Side-chain substitutions in a minibinder for a Bacteroidales protein

The target is a putative DNA-binding protein from Bacteroidales. The site considered here spans helices, a strand and adjoining loops, and mixes nonpolar with charged side chains.

Target sequence: MAKLKYKLVKRKLNIGAQKGKEVYIAQPVNLGKIGFEDFVKEMSDGSTVDAADVKAVLSRLHTVISRLTERGFSVECGELGTFRASFGSKSVENVKSFNVTDIRPAKIIFTPKPAFKNSLRSTGFEEFTPIA

The starting binder, a helical design of 67 residues: SSREEEIREIRENIRQLQPALAILNRILRDFAAREGELSEKERGIQANFKTLKSAVENLIRFLRGLL

Co-folded model of the target and the binder:
Amino acid sequence: MAKLKYKLVKRKLNIGAQKGKEVYIAQPVNLGKIGFEDFVKEMSDGSTVDAADVKAVLSRLHTVISRLTERGFSVECGELGTFRASFGSKSVENVKSFNVTDIRPAKIIFTPKPAFKNSLRSTGFEEFTPIA
Amino acid sequence: SSREEEIREIRENIRQLQPALAILNRILRDFAAREGELSEKERGIQANFKTLKSAVENLIRFLRGLL
Repeated sequence: MAKLKYKLVKRKLNIGAQKGKEVYIAQPVNLGKIGFEDFVKEMSDGSTVDAADVKAVLSRLHTVISRLTERGFSVECGELGTFRASFGSKSVENVKSFNVTDIRPAKIIFTPKPAFKNSLRSTGFEEFTPIA
Repeated sequence: SSREEEIREIRENIRQLQPALAILNRILRDFAAREGELSEKERGIQANFKTLKSAVENLIRFLRGLL
């Protein structure tokens, strides 16, 4: 059973009764990035599924999700969750002072459905111990 | 006019998803024909494509609801 990896890192307390003490906190260890080709391989290897078909399906999903989020829709993608665009803005004191460039660059926000998140609840944690 | 443009774009998005659904249907039909012969790894792959098909179907259903 795979476990999420963490490392203990030192930090110095800035506030409170223990200010100036060094303590340890767990931080996640990212094991790396699975590239697109490796992801496609994971979806198809050991079966008769053609990698080109996997890529075609993913390309169509990307195109439609991008177009819809760019129009301002929240896009529900089945049991995975929902995609939407989000952005912030600089504040202005007067409506007449507002400029569209006050709006910060938009980002895509993904909100997983609870069932998708629940698969992580049974996952344990272990300290990452790099070899060598 | 603005609504008419919106409807055209919604229909185009549905059209873009149809080939993906056709591919997923073909993949899952091939798995179903071998259901008793699938390895444990193949059953996992089959489940992944069932999830993808459901996602595409839900997107199409959502888009049709906007019409």

Every structure and binding outcome described here comes from computation, not from experiment. Each mutant is made from the best design so far and compared with it, and substitutions carry forward only where stated. All substitutions are in the binder, and target residues are always identified as such. The starting design has no reliably modelled placement on the target, so its contacts are unknown.

1. What happens with isoleucine in place of Glu9 in helix 1 and glutamate in place of Leu52 in helix 2? Prediction: The mutant scores below the starting design, and its placement is also uncertain. One substitution removes a charge and the other adds one, but their effects cannot be separated.

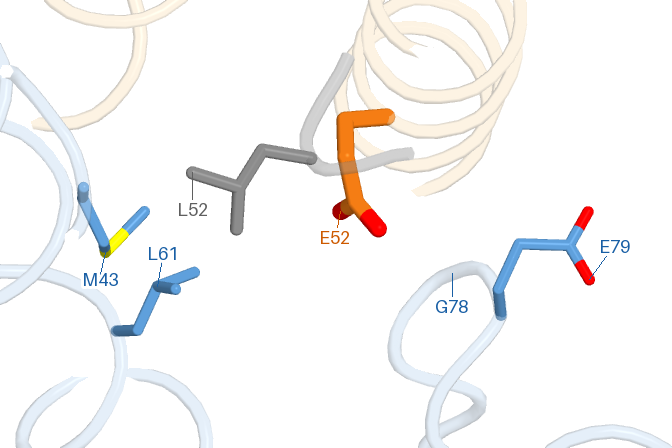
Glutamate (orange) in place of Leu52 (gray), with target Met43, Leu61, Gly78 and Glu79 in blue. Only one of the repeated predictions is pictured each time, with dashes for its possible hydrogen bonds; the text follows the consensus of the predictions, so the two can differ.

2. How does the binder fare with arginine in place of Lys41 and phenylalanine in place of Leu63, both in helix 2? Prediction: The calculation disfavors the pair. Both side chains grow while keeping their general character, but without a dependable pose neither can be blamed.

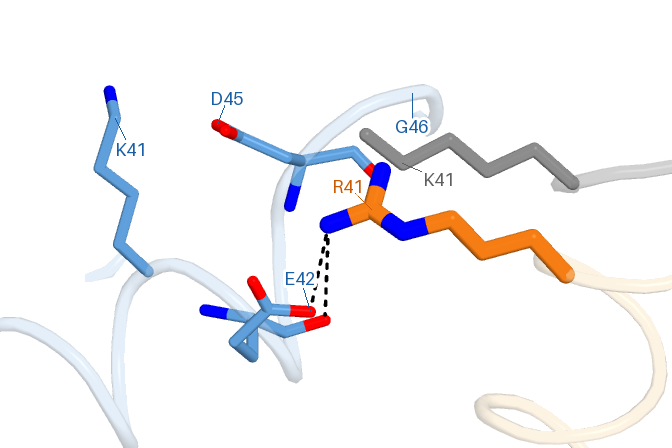
Arginine in place of binder Lys41, with target Lys41, Glu42, Asp45 and Gly46.

3. Does leucine in place of Ile27, which moves a side-chain branch in helix 1, make a difference? Prediction: This mutant is inferior by the score. No trustworthy contacts are available to explain why.

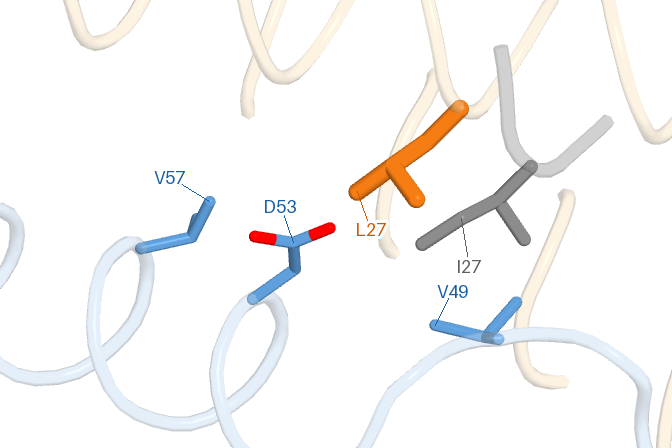
Leucine in place of Ile27, with target Val49, Asp53 and Val57.

4. What about methionine in place of Phe31, trading a rigid ring in helix 1 for a flexible chain? Prediction: Binding is predicted to be weaker. The docking remains unresolved, leaving the cause open.

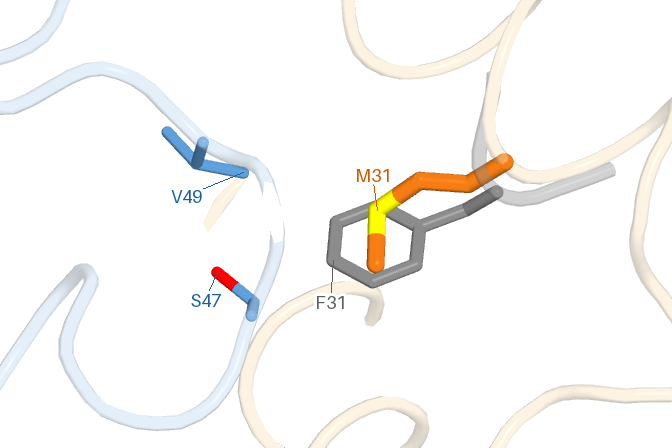
Methionine in place of Phe31, with target Ser47 and Val49.

5. Does helix 2 accommodate phenylalanine in place of Leu59, a larger and aromatic side chain? Prediction: The mutant scores below the start. Its modelled position is too doubtful to show whether bulk is responsible.

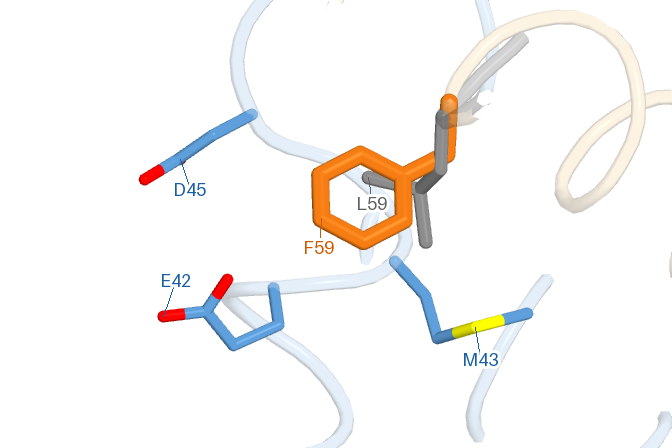
Phenylalanine in place of Leu59, with the old binder laid onto the new pose and target Glu42, Met43 and Asp45 drawn.

6. What follows from lysine in place of Glu9 together with leucine in place of Pro19, both in helix 1? Prediction: The combination is disfavored by the calculation. Leucine usually suits a helix better than proline, but here it comes with a charge reversal, and no credible pose helps untangle them.

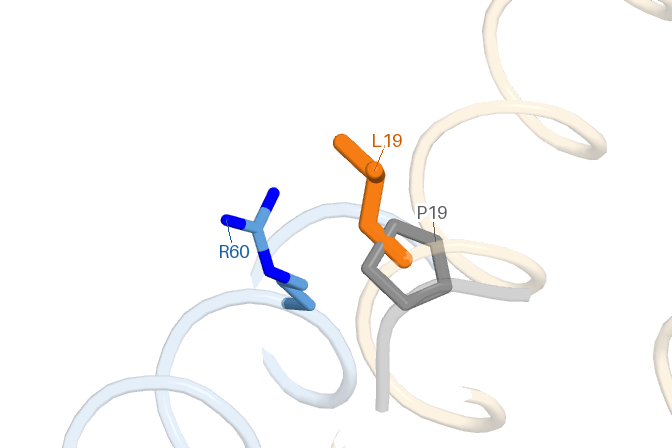
Leucine in place of Pro19, with target Arg60.

7. How does aspartate in place of Gln16, a short acidic side chain in helix 1, compare? Prediction: It scores about level with the starting design and is not kept. The binder still lacks a well-defined position.

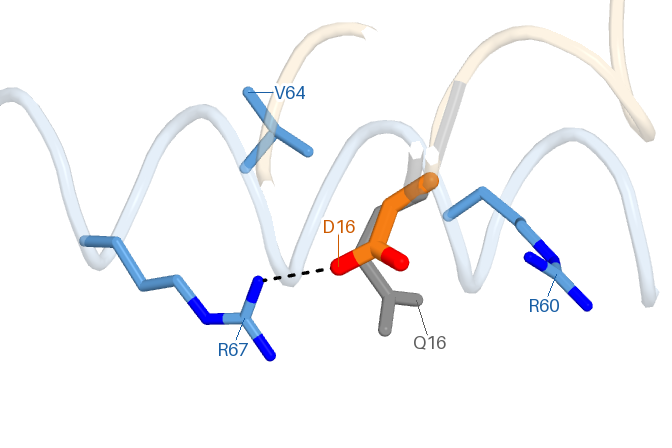
Aspartate in place of Gln16, with target Arg60, Val64 and Arg67.

8. What is the effect of trimming a helix 1 side chain, with alanine in place of Leu17? Prediction: The mutant is predicted to bind more weakly. Lost nonpolar surface is a possible cause, though there are no reliable contacts to confirm it.

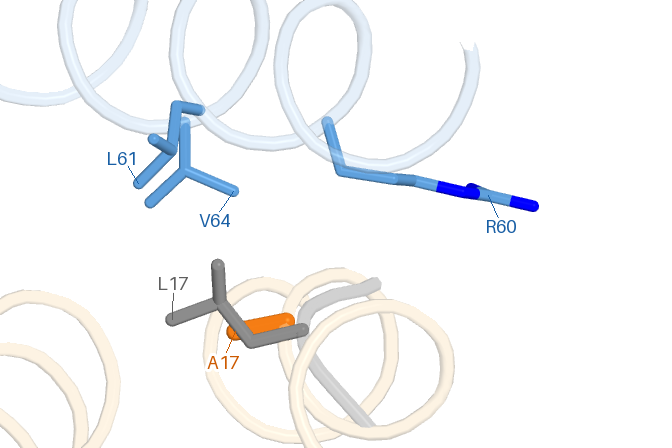
Alanine in place of Leu17, with target Arg60, Leu61 and Val64.

9. Does a positive charge suit helix 2, with arginine in place of Leu59? Prediction: The result is inferior by the score, and its pose is uncertain. Since phenylalanine also loses here, the position may prefer a moderately sized aliphatic side chain.

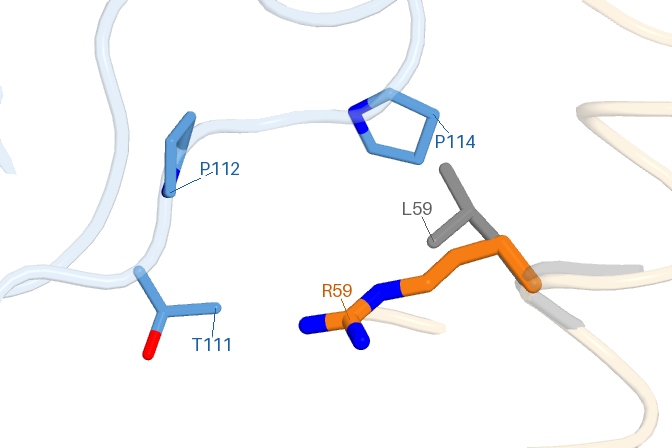
Arginine in place of Leu59, with the old binder laid onto the new pose and target Thr111, Pro112 and Pro114 drawn.

10. What does glutamate in place of Gln16 do, adding a negative charge to helix 1 at the same side-chain length? Prediction: The mutant scores above the start and becomes the best design so far. The binder now has a well-defined pose, in which Glu16 makes a salt bridge and a backbone hydrogen bond to target Arg60 and lies against target Arg60, Thr63 and Val64. Aspartate offers the same charge without benefit, so glutamate's longer reach probably matters.

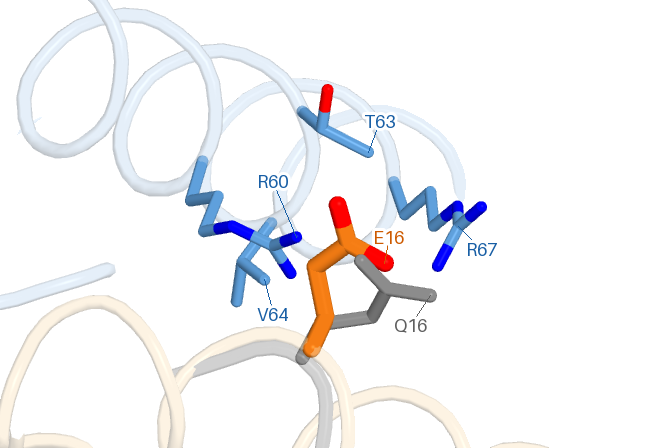
Glutamate in place of Gln16, with target Arg60, Thr63, Val64 and Arg67.

11. In helix 2, Phe49 rests against target Met43, Val49 and Val54. How does isoleucine in place of Phe49 perform? Prediction: It scores far below the best design so far. The binder can no longer be placed reliably, suggesting that a smaller, branched side chain cannot cover this nonpolar patch as the ring does.

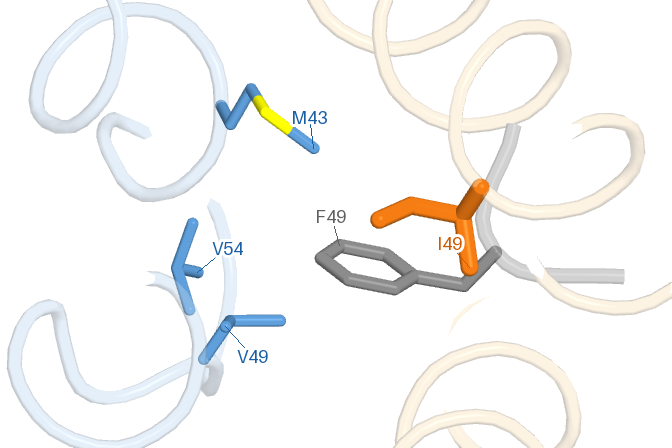
Isoleucine in place of Phe49, with target Met43, Val49 and Val54.

12. Arg34 in helix 1 only grazes target Thr48. Does lysine in place of Arg34 matter? Prediction: The calculation disfavors it. Lysine keeps both the charge and the faint contact, so the interface offers no clear explanation.

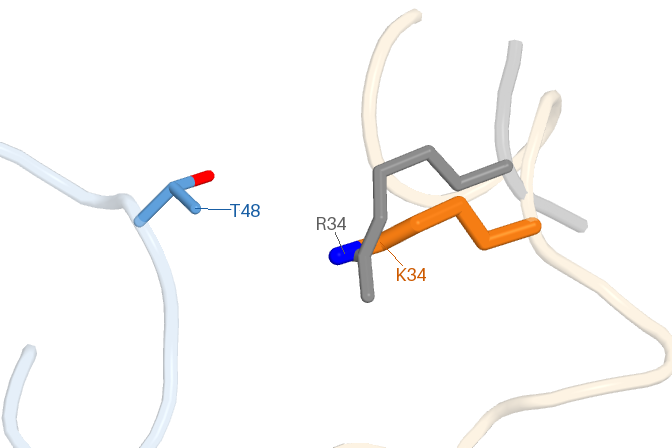
Lysine in place of Arg34, with target Thr48.

13. Val56 in helix 2 sits against target Leu61. What comes of alanine in place of Val56? Prediction: The mutant is superior by the score, and Ala56 carries forward. Alanine hardly reaches target Leu61, but binder Leu52 now meets target Leu58. The smaller residue may let its neighbors settle closer, and alanine also favors a helix more than valine does.

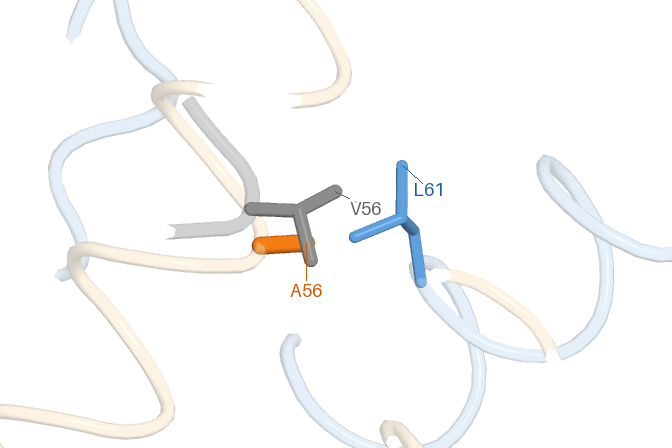
Alanine in place of Val56, with target Leu61.

14. Can leucine in place of Phe49 take over the ring's contacts with target Met43, Val49 and Val54? Prediction: This mutant is predicted to bind much more weakly, and its docking becomes uncertain. Leucine branches differently from isoleucine yet shares its outcome, which points to the ring's size or flat shape as the missing feature.

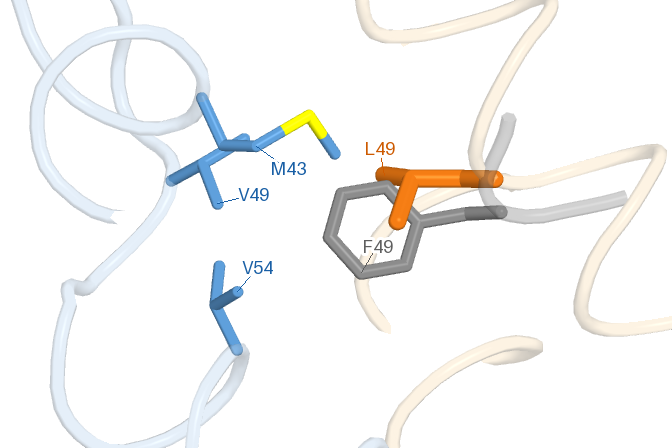
Leucine in place of Phe49, with target Met43, Val49 and Val54.

15. Pro19 in helix 1 touches target Arg60, and Leu63 in helix 2 touches target Leu68. What happens with tyrosine in place of Pro19 and tryptophan in place of Leu63? Prediction: The calculation strongly disfavors the pair, and no dependable pose remains. Either large ring might crowd the interface, but neither is tested alone.

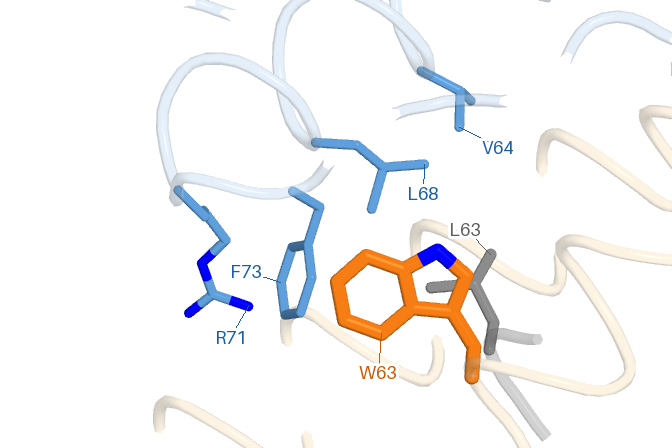
Tryptophan in place of Leu63, with target Val64, Leu68, Arg71 and Phe73.

16. Leu24 in helix 1 contacts target Val57, while Thr51 in helix 2 contacts target Glu79 and Leu80. How do isoleucine in place of Leu24 and isoleucine in place of Thr51 fare together? Prediction: The calculation favors this mutant, and both substitutions are kept. Each isoleucine retains its predecessor's partners. Elsewhere, binder Ile45 gains contact with target Ser44 and binder Ser54 with target Gly78, while binder Leu52 leaves target Leu58. A more nonpolar neighbor may suit target Leu80, although the gain can only be credited to the pair.

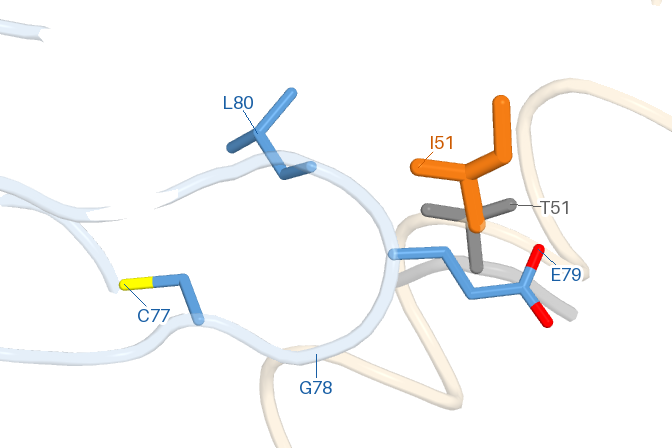
Isoleucine in place of Thr51, with target Cys77, Gly78, Glu79 and Leu80.

17. Phe49 now lies against target Met43 and Val49. What does isoleucine in place of Phe49 do in this setting? Prediction: It is far inferior by the score, again leaving the binder without a reliable placement. The need for the ring seems to persist despite the substitutions around it.

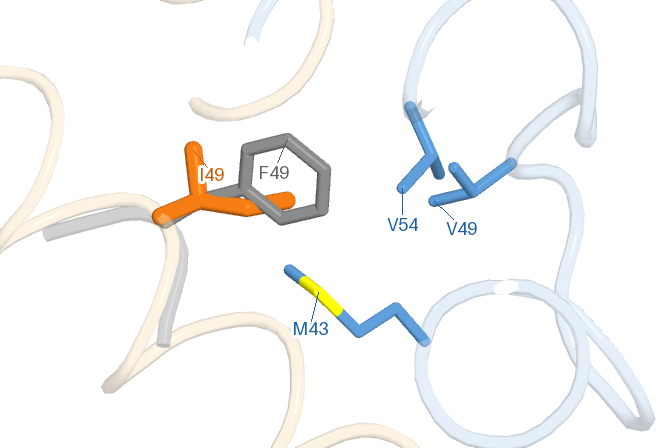
Isoleucine in place of Phe49, with the mutant laid onto the earlier design's pose and target Met43, Val49 and Val54 drawn.

18. Glu16 pairs with target Arg60 and touches target Thr63 and Val64, while Leu63 meets target Leu68. What results from tryptophan in place of both Glu16 and Leu63? Prediction: The mutant scores far below the best design so far. Trp16 keeps the backbone hydrogen bond and the contacts with target Arg60 and Thr63, but loses the salt bridge and its contact with target Val64. Trp63 touches target Val64 and Leu68. Binder Leu59 shifts from target Cys77 to target Val64, which binder Asn13 no longer reaches. The lost charge pair is a plausible cause, but Trp63, present in both this mutant and mutant 15, may also disturb the packing.

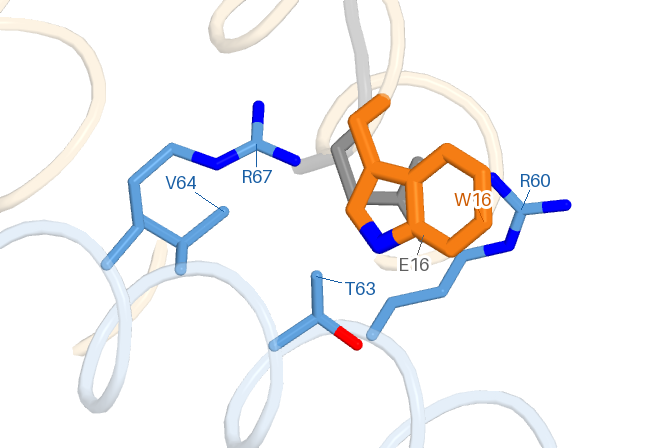
Tryptophan in place of Glu16, with target Arg60, Thr63, Val64 and Arg67.

19. Ser54 in helix 2 nestles against target Gly78 and Glu79 and hydrogen-bonds to the latter's backbone. How does alanine in place of Ser54 compare? Prediction: Weaker binding is predicted, so serine stays. Alanine makes no consistent target contact, and binder Leu59 loses touch with target Cys77. The serine hydroxyl probably helps hold the helix against this target loop.

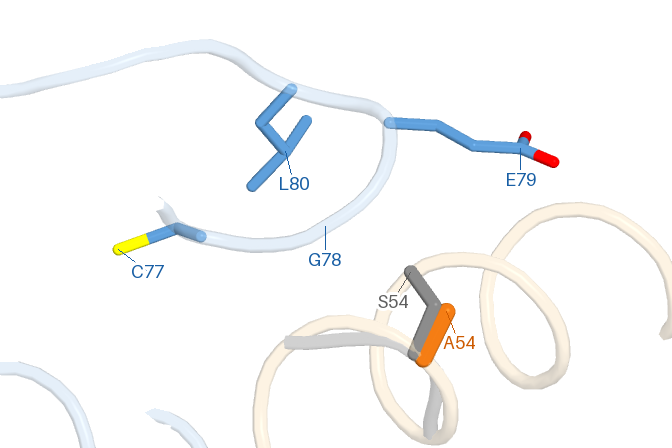
Alanine in place of Ser54, with target Cys77, Gly78, Glu79 and Leu80.

The best design overall is mutant 16, which differs from the start by carrying Glu16, Ile24, Ile51 and Ala56. It scores far above the starting design, and its interface is modelled with confidence.

Its sequence: SSREEEIREIRENIRELQPALAIINRILRDFAAREGELSEKERGIQANFKILKSAAENLIRFLRGLL

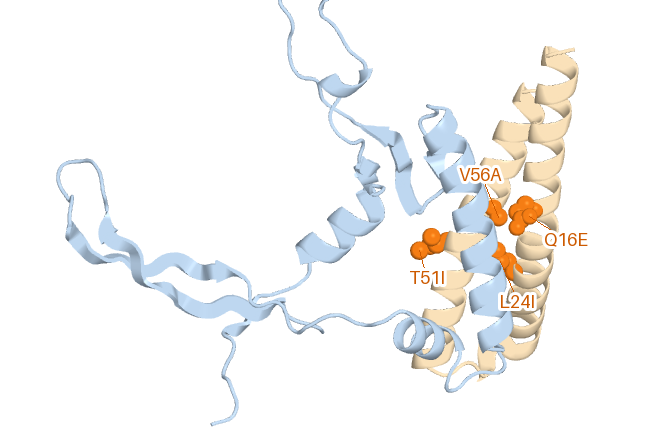
The whole final complex, with the target in pale blue, the binder in pale orange and the side chains that differ from the start as orange spheres.

Against this target, the predictions most clearly favor two features. One is phenylalanine at binder position 49, covering target Met43 and Val49. The other is glutamate at position 16, apparently long enough to pair with target Arg60. They also favor serine at 54 for its hydrogen bond to the backbone of target Glu79, alanine over valine at 56, and isoleucines at 24 and 51 taken together.

In the final model, nonpolar side chains carry much of the remaining interface. Binder Leu17 meets target Leu61 and Val64, binder Ile27 and Phe31 meet target Val49, binder Leu59 meets target Cys77, and binder Phe62 and Leu63 meet target Leu68. Complementary charges accompany them, with binder Glu9, Glu12 and Arg26 forming salt bridges to target Arg71, Arg67 and Asp53, respectively, though none of these pairs is tested in isolation.

The predictions argue strongly against leucine or isoleucine at 49, and against tryptophan at 63 combined with a large aromatic residue at 16 or 19. They also discourage alanine at 54 and lysine at 34. On the less certain evidence of poorly placed models, they favor leaving Leu17, Ile27, Phe31 and Leu59 of the binder as they are.